Engineer: What surface of the target does the binder cover?

Analyst: It covers a helical face and neighbouring loops of an Abi-like protein from Pedobacter nyackensis. All structures and binding effects here are model predictions, and experiments might show something different.

Engineer: The target sequence is: MCFELLTIGEMSHLYRGLKNNSDKKRIADFFELHPTVFTSWLHTLTYVRNICAHHSRLWNRDLAIEPELLIKPKGNWITTRYENNKRVFYFLCVLRYLLNRANPNNTMQTKIENLFLKYPTIPIKFLGIPSDGNGNLLNWKLEKIWQ

The starting antibody Fv, numbered sequentially along each chain, is: VH: EVQLVQSGAEVKKPGASVKVSCKASGYTDDPYYMYWVRQAPGQGLEWIGEINTQFYSTNFNEKFKSRATLTVDTSTSTAYLELSSLRSEDTAVYYCARRSDDTYWGQGTLVTVSS VL: DIQMTQSPSSLSASVGDRVTITCKASQNIFEMLAWFQQKPGKAPKGLIRSAWWLQSGVPSRFSGSGSGTDFTLTISSLQPEDFATYYCQQEFIRPLTFGQGTKVEIK

Modelled complex:
Amino acid sequence: MCFELLTIGEMSHLYRGLKNNSDKKRIADFFELHPTVFTSWLHTLTYVRNICAHHSRLWNRDLAIEPELLIKPKGNWITTRYENNKRVFYFLCVLRYLLNRANPNNTMQTKIENLFLKYPTIPIKFLGIPSDGNGNLLNWKLEKIWQ
Amino acid sequence: EVQLVQSGAEVKKPGASVKVSCKASGYTDDPYYMYWVRQAPGQGLEWIGEINTQFYSTNFNEKFKSRATLTVDTSTSTAYLELSSLRSEDTAVYYCARRSDDTYWGQGTLVTVSS
Amino acid sequence: DIQMTQSPSSLSASVGDRVTITCKASQNIFEMLAWFQQKPGKAPKGLIRSAWWLQSGVPSRFSGSGSGTDFTLTISSLQPEDFATYYCQQEFIRPLTFGQGTKVEIK
Repeated sequence: MCFELLTIGEMSHLYRGLKNNSDKKRIADFFELHPTVFTSWLHTLTYVRNICAHHSRLWNRDLAIEPELLIKPKGNWITTRYENNKRVFYFLCVLRYLLNRANPNNTMQTKIENLFLKYPTIPIKFLGIPSDGNGNLLNWKLEKIWQ
Repeated sequence: EVQLVQSGAEVKKPGASVKVSCKASGYTDDPYYMYWVRQAPGQGLEWIGEINTQFYSTNFNEKFKSRATLTVDTSTSTAYLELSSLRSEDTAVYYCARRSDDTYWGQGTLVTVSS
Repeated sequence: DIQMTQSPSSLSASVGDRVTITCKASQNIFEMLAWFQQKPGKAPKGLIRSAWWLQSGVPSRFSGSGSGTDFTLTISSLQPEDFATYYCQQEFIRPLTFGQGTKVEIK
């Protein structure tokens, strides 16, 4: 997780350094995102990387930063209505979306699964995986963004 | 362009509650933030809080958190702000604003709190 | 909370002038800043998102720039309809916060 975020942080730095707004729009278009969404996601993920670099806990807490909502997704995304976009699960979806454009062969789902196999005493619900209307955790792997 | 139509002006006594509605034109499944912002007479803009339609989570300016409730009725495309325990300093124009790619504002609702 | 400070608080300008308004954040907000215009007795109107992205229907004489803590709204050639109060708002961390406003008046 944190390794993938290092690449995003370098991209955030380069994106902020661009002086030509048409170049910024072209980069957002590559990720199939509106520029305001791309800006939000890129900088929000950079902030999360900084949390990871300082060994702060991400599990089972609301973060002060919220990635912009993706309206009218052009690729695979989340179809289930979630309870909270302030938890790390939503950030993982944001990262997966960007990685799917930058590296279509990414192994992010497998890495997440292996993490919970390695640490079985850590409940997966602490990611903030969404629930149905009755409080039951949804199977996140059935969302199109993870398939 | 999105049109937002708010409920009419209200006059309230201290200690009462007010519920302001904000109806969006048309129906959409697209997620958005609905902001609530107020402006006291002759003053700047003050962010009250927000609700989003993907997660239905809320964030509040701490000043209002104990007294404000935000809801959305998706069947009518109407957002609501309820503010309780009103005080004279709550006299202001209350705006809704829908934020997605662009931001569109309602016309405002004057709430007057006087004894 | 992130404080947003605008400069100047007010200015007088003539039609055709280039007007520059600044907004300073108390900490790094990257590019996550919006600009709004409010005419007397009217609701605010969105101008710019993400420091530089012009909202649909906003005239091209409006532009925004900056990142980090220092941001600028520019009106390249002031028009009669541009006399208004302008607000910045940071979009980075909740609670969202506005600058105190900059009133642009006719000279």

The first step substitutes S to D at heavy position 100, F to Y at light 30 and S to I at light 50. Heavy S100 touches target I71, light F30 meets R16, H43 and T46, and light S50 meets T36 and T39. Is stronger binding predicted?

Analyst: Yes, it appears stronger, and all three carry forward. Heavy D100 and light Y30 keep those partners, while light I50 adds target P35. Isoleucine may cover that helix better, but no substitution can be credited alone.

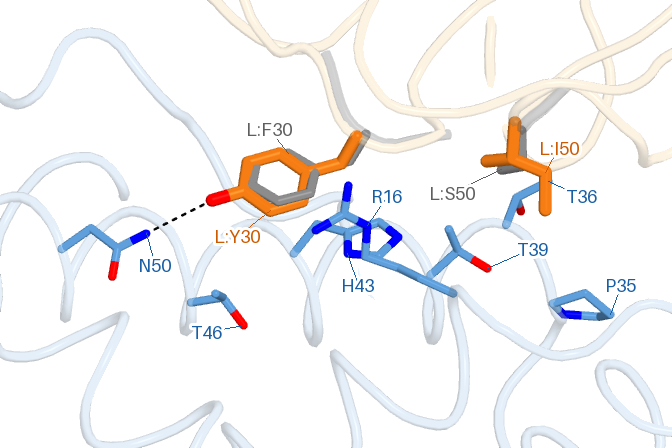
Light F30Y and S50I near target R16, P35, T36, T39 and H43, with old side chains gray, new ones orange and target residues blue. The close-ups each come from a single predicted structure, whose polar contacts are dashed; the discussion ignores those that don't recur across predictions.

Engineer: Next come D to V at heavy 30, D to N at heavy 101 and W to Y at light 53. Heavy D30 touches target I71 and K72, heavy D101 meets H34 and hydrogen-bonds to T36, and light W53 covers K25, H34, P35 and T36. Is binding preserved, improved or reduced?

Analyst: Preserved, by prediction, so none is adopted. Heavy V30 keeps only target I71, heavy N101 keeps its contacts, and light Y53 adds a hydrogen bond to H34. The replacements seem to do much the same jobs.

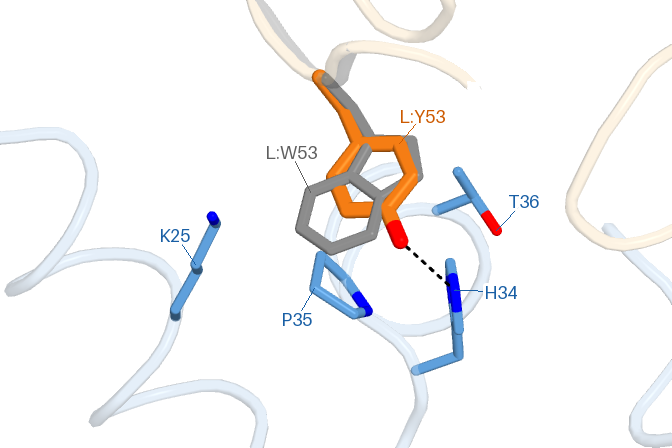
Light W53Y with target K25, H34, P35 and T36.

Engineer: Would D to N at heavy 101 be worth keeping with L to Q at light 96? That CDR-L3 leucine has no steady target contact.

Analyst: Yes, predicted binding improves, and both stay. Heavy N101 still engages target H34 and T36, while light Q96 hydrogen-bonds to E66. An amide suits that carboxylate as leucine cannot, which may explain the gain, though it isn't tested alone.

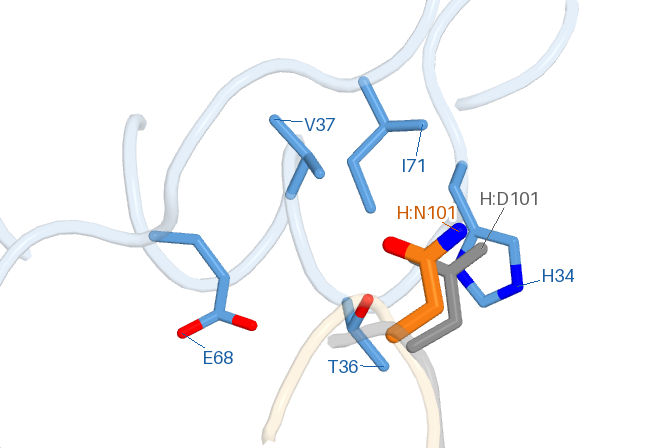
Heavy D101N with target H34, T36, V37, E68 and I71.

Engineer: Are N to R at heavy 101 and I to S at light 50 likely to hurt? The asparagine meets target H34 and T36, and the isoleucine P35, T36 and T39.

Analyst: Yes, predicted binding falls sharply, and both are dropped. The binder shifts, leaving heavy R101 grazing target N60 and light S50 hydrogen-bonded to N60 and R87. Serine was compatible with the starting pose, so the long arginine is a suspect, but their effects aren't separated.

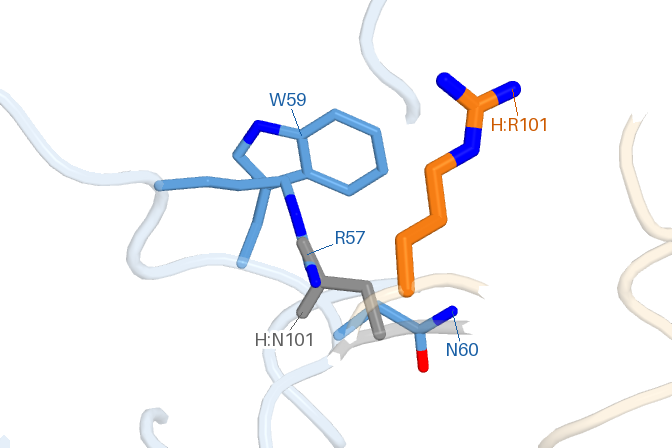
Heavy N101R near target R57, W59 and N60, with the old binder laid onto the new pose.

Engineer: Take Q to G at heavy 54, I to P at light 50 and W to S at light 53. The glutamine only brushes target L69, W77 and R81, while the light residues cover the patch around P35. Is stronger binding predicted?

Analyst: No, it appears weaker, so the best design so far stands. The pose moves, heavy G54 just brushes target R81, light P50 loses T39, and light S53 retains only a faint touch on P35. Losing the aromatic cover plausibly contributes.

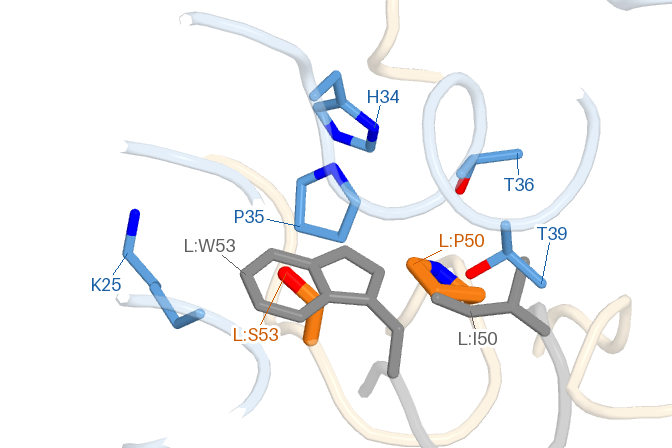
Light I50P and W53S with target K25, H34, P35, T36 and T39.

Engineer: What follows from F to M at heavy 55, N to Y at heavy 101 and R to I at light 49? Heavy F55 touches target E83, N85 and Y90, heavy N101 meets H34 and T36, and light framework R49 forms a salt bridge with E68.

Analyst: Predicted binding is reduced, and none stays. Heavy M55 meets target R81, E83 and N84. Heavy Y101 touches H34 and V37, trading the T36 hydrogen bond for one to the I71 backbone. Light I49 touches T36 but cannot pair with E68, a possible cost.

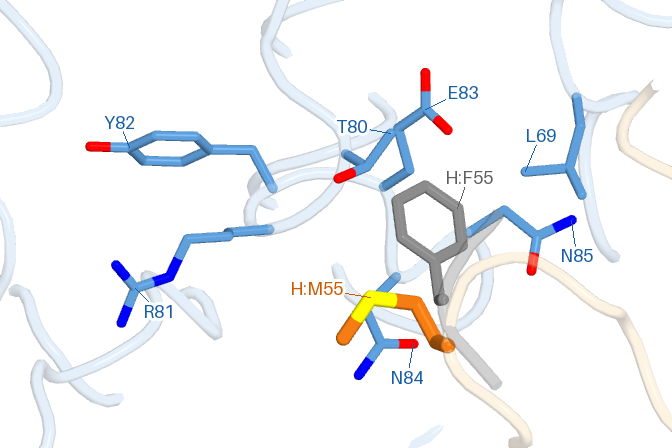
Heavy F55M with target R81, E83, N84 and N85.

Engineer: Would Y to R at heavy 35 be worth keeping? This CDR-H1 tyrosine makes no steady target contact.

Analyst: Yes, modelled binding improves, and it joins the best design so far. Heavy R35 forms a salt bridge with target E66. That glutamate lies close to heavy E50, so the positive charge may also ease their repulsion.

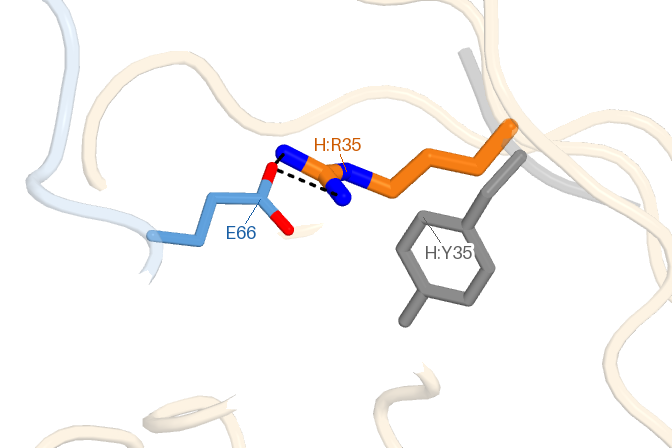
Heavy Y35R with target E66.

Engineer: Are D to V at heavy 30 and W to Y at light 53 likely to hurt here? The aspartate now lacks a steady contact, while the tryptophan still covers target K25 and H34 through T36.

Analyst: No, the predicted interaction stays about the same, and neither is taken. Heavy V30 reaches target I71 and light Y53 hydrogen-bonds to H34, apparently adding little.

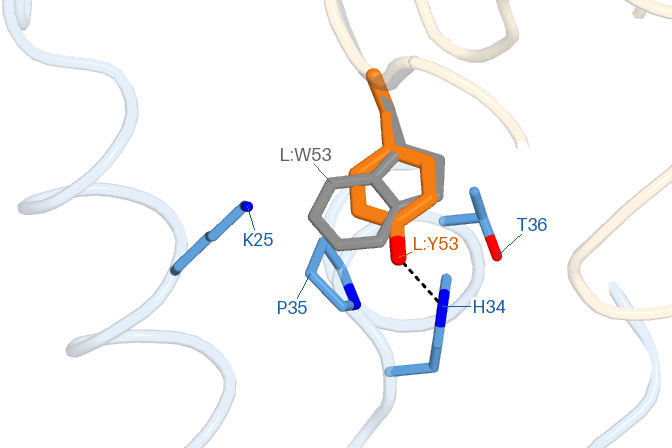
Light W53Y beside target K25, H34, P35 and T36.

Engineer: Is stronger binding predicted for D to V at heavy 30 alone, replacing that idle aspartate?

Analyst: No, it appears comparable, so aspartate remains. Valine makes a nonpolar contact with target I71, perhaps too peripheral to matter.

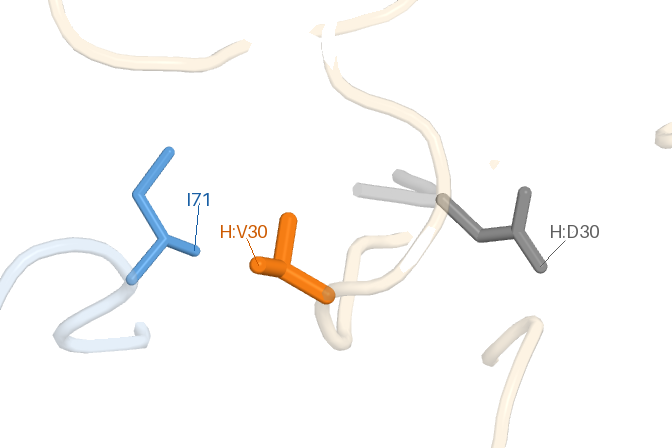
Heavy D30V with target I71, the old binder laid onto the new pose.

Engineer: And W to Y alone at light 53, over the target's P35 patch: preserved, improved or reduced?

Analyst: Preserved in the prediction, and tryptophan stays. Tyrosine covers the same residues and hydrogen-bonds to target H34, suggesting that either ring serves.

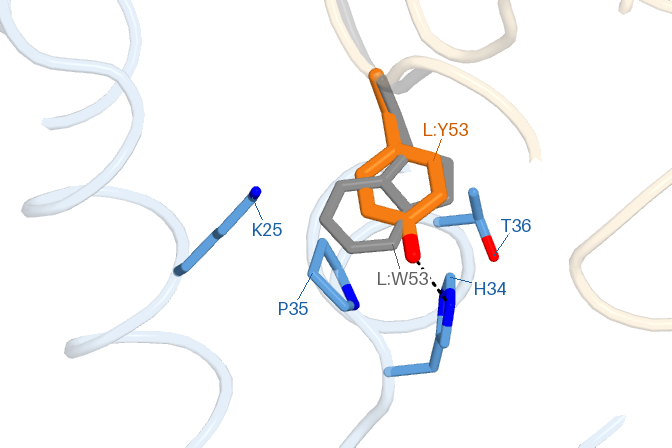
Light W53Y against target K25, H34, P35 and T36.

Engineer: Would R to S at heavy 99, I to V at light 93 and R to P at light 94 be worth adopting? Heavy R99 pairs with target E68, and light I93 touches Y47 and A64. Light R94 pairs with E66, touches K86, and hydrogen-bonds to N85 and the backbone of A64 and I65.

Analyst: No, predicted binding declines steeply. Heavy S99 loses steady contact, light V93 only skims target A64 and I65, and light P94 merely rests against E66. Both salt bridges vanish, and proline has no backbone NH to donate, so the acidic loop probably loses much of its support.

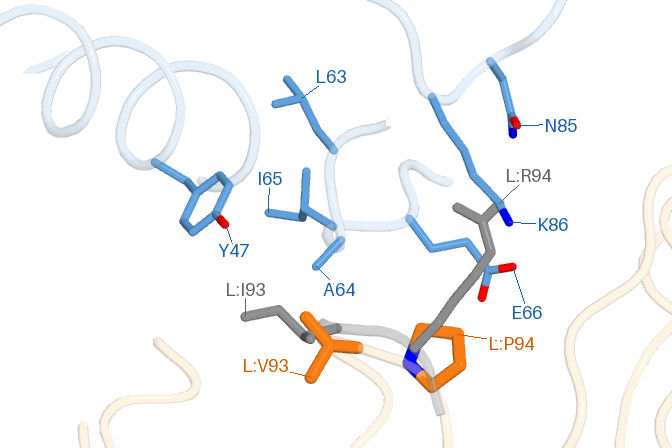
Light R94P and I93V with target Y47, A64, I65, E66, N85 and K86.

Engineer: Is I to V at light 29 likely to hurt alongside W to Y at light 53? The isoleucine has no steady contact, and the tryptophan covers the target's P35 patch.

Analyst: No, predicted binding barely changes, and neither is kept. Light V29 stays clear of the target, and light Y53 repeats its H34 hydrogen bond, so the interface seems little altered.

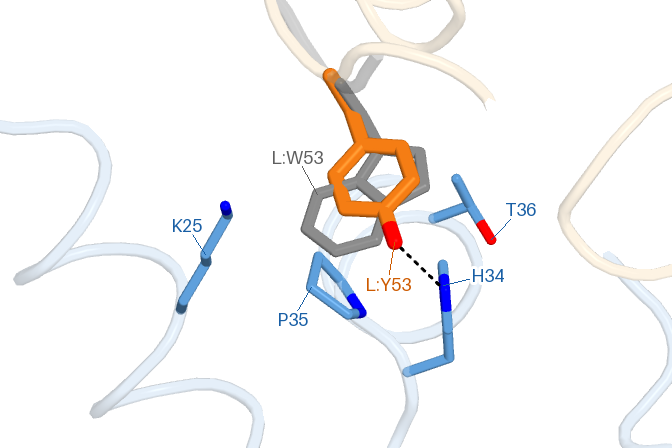
Light W53Y near target K25, H34, P35 and T36.

Engineer: Is stronger binding predicted for I to Y at light 50, where isoleucine lies against target P35, T36 and T39?

Analyst: No, it appears far weaker, and isoleucine stays. No reliable bound arrangement emerges, so contacts cannot explain it. The ring may be too bulky so close to the helix.

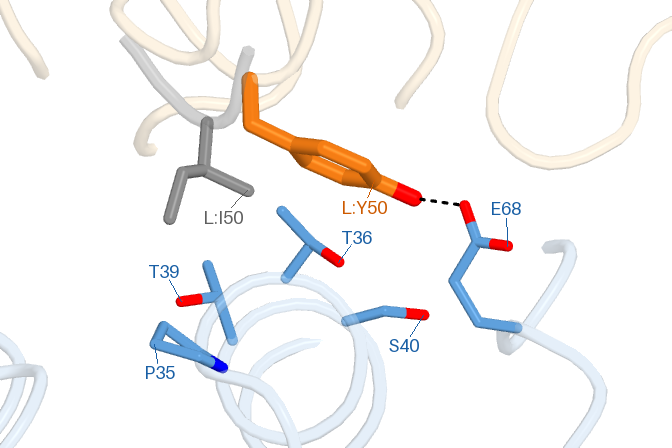
Light I50Y with target P35, T36, T39, S40 and E68.

Engineer: What follows from Y to L at light 30 and F to I at light 92? The tyrosine touches target R16, H43 and T46 and hydrogen-bonds to N50. The phenylalanine meets H43, Y47 and I65 and shares a backbone hydrogen bond with E66.

Analyst: Computed binding is reduced, so both rings stay. Light L30 loses the target N50 bond, light I92 keeps only the backbone bond, and light E31 loses its bond to H43. The smaller side chains probably cover this helix less well.

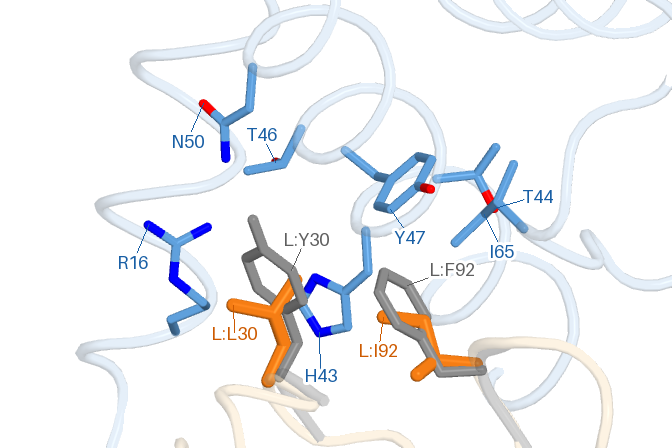
Light Y30L and F92I with target R16, H43, T46, Y47, N50 and I65.

Engineer: Would I to V alone at light 29, which has no steady target contact, be worth keeping?

Analyst: Not especially; predicted binding barely changes. Valine makes no steady contact either, which likely explains it.

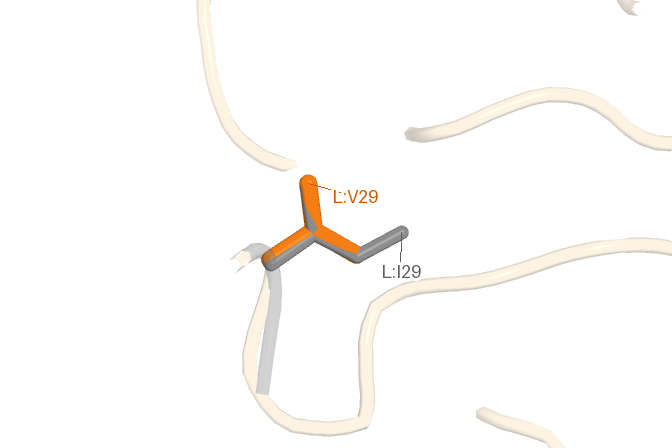
Light I29V, with no target residue close enough to draw.

Engineer: Which design is best overall?

Analyst: The one carrying heavy Y35R, S100D and D101N with light F30Y, S50I and L96Q: VH: EVQLVQSGAEVKKPGASVKVSCKASGYTDDPYYMRWVRQAPGQGLEWIGEINTQFYSTNFNEKFKSRATLTVDTSTSTAYLELSSLRSEDTAVYYCARRDNDTYWGQGTLVTVSS VL: DIQMTQSPSSLSASVGDRVTITCKASQNIYEMLAWFQQKPGKAPKGLIRIAWWLQSGVPSRFSGSGSGTDFTLTISSLQPEDFATYYCQQEFIRPQTFGQGTKVEIK

It is predicted to bind far better than the start, with moderate confidence in its interface.

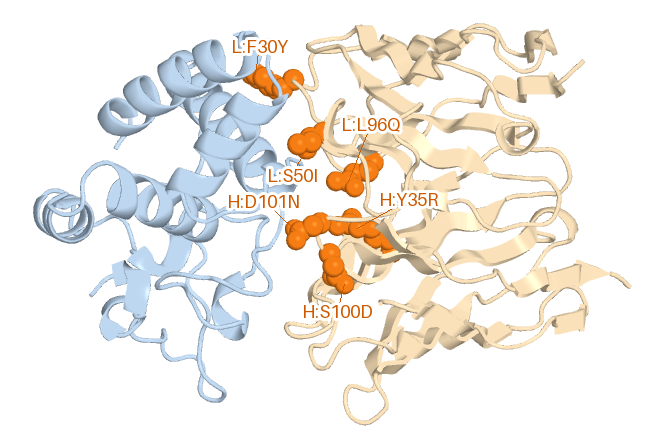
The final complex, target pale blue and binder pale orange, with side chains that differ from the start as orange spheres.

Engineer: What does this target want from a binder?

Analyst: The predictions favor positive and polar partners for its acidic loop: heavy R35 with light R94 and Q96 at target E66, and heavy R99 with light R49 at E68. Along the helical face, they favor aromatics at light 30 and 92, isoleucine at light 50, and tryptophan or tyrosine at light 53. Only heavy R35's gain is isolated, and light 29 and heavy 30 are indifferent to valine. The predictions argue against tyrosine at light 50 and, from combined substitutions, against removing those arginines or rings or putting a bulky residue at heavy 101.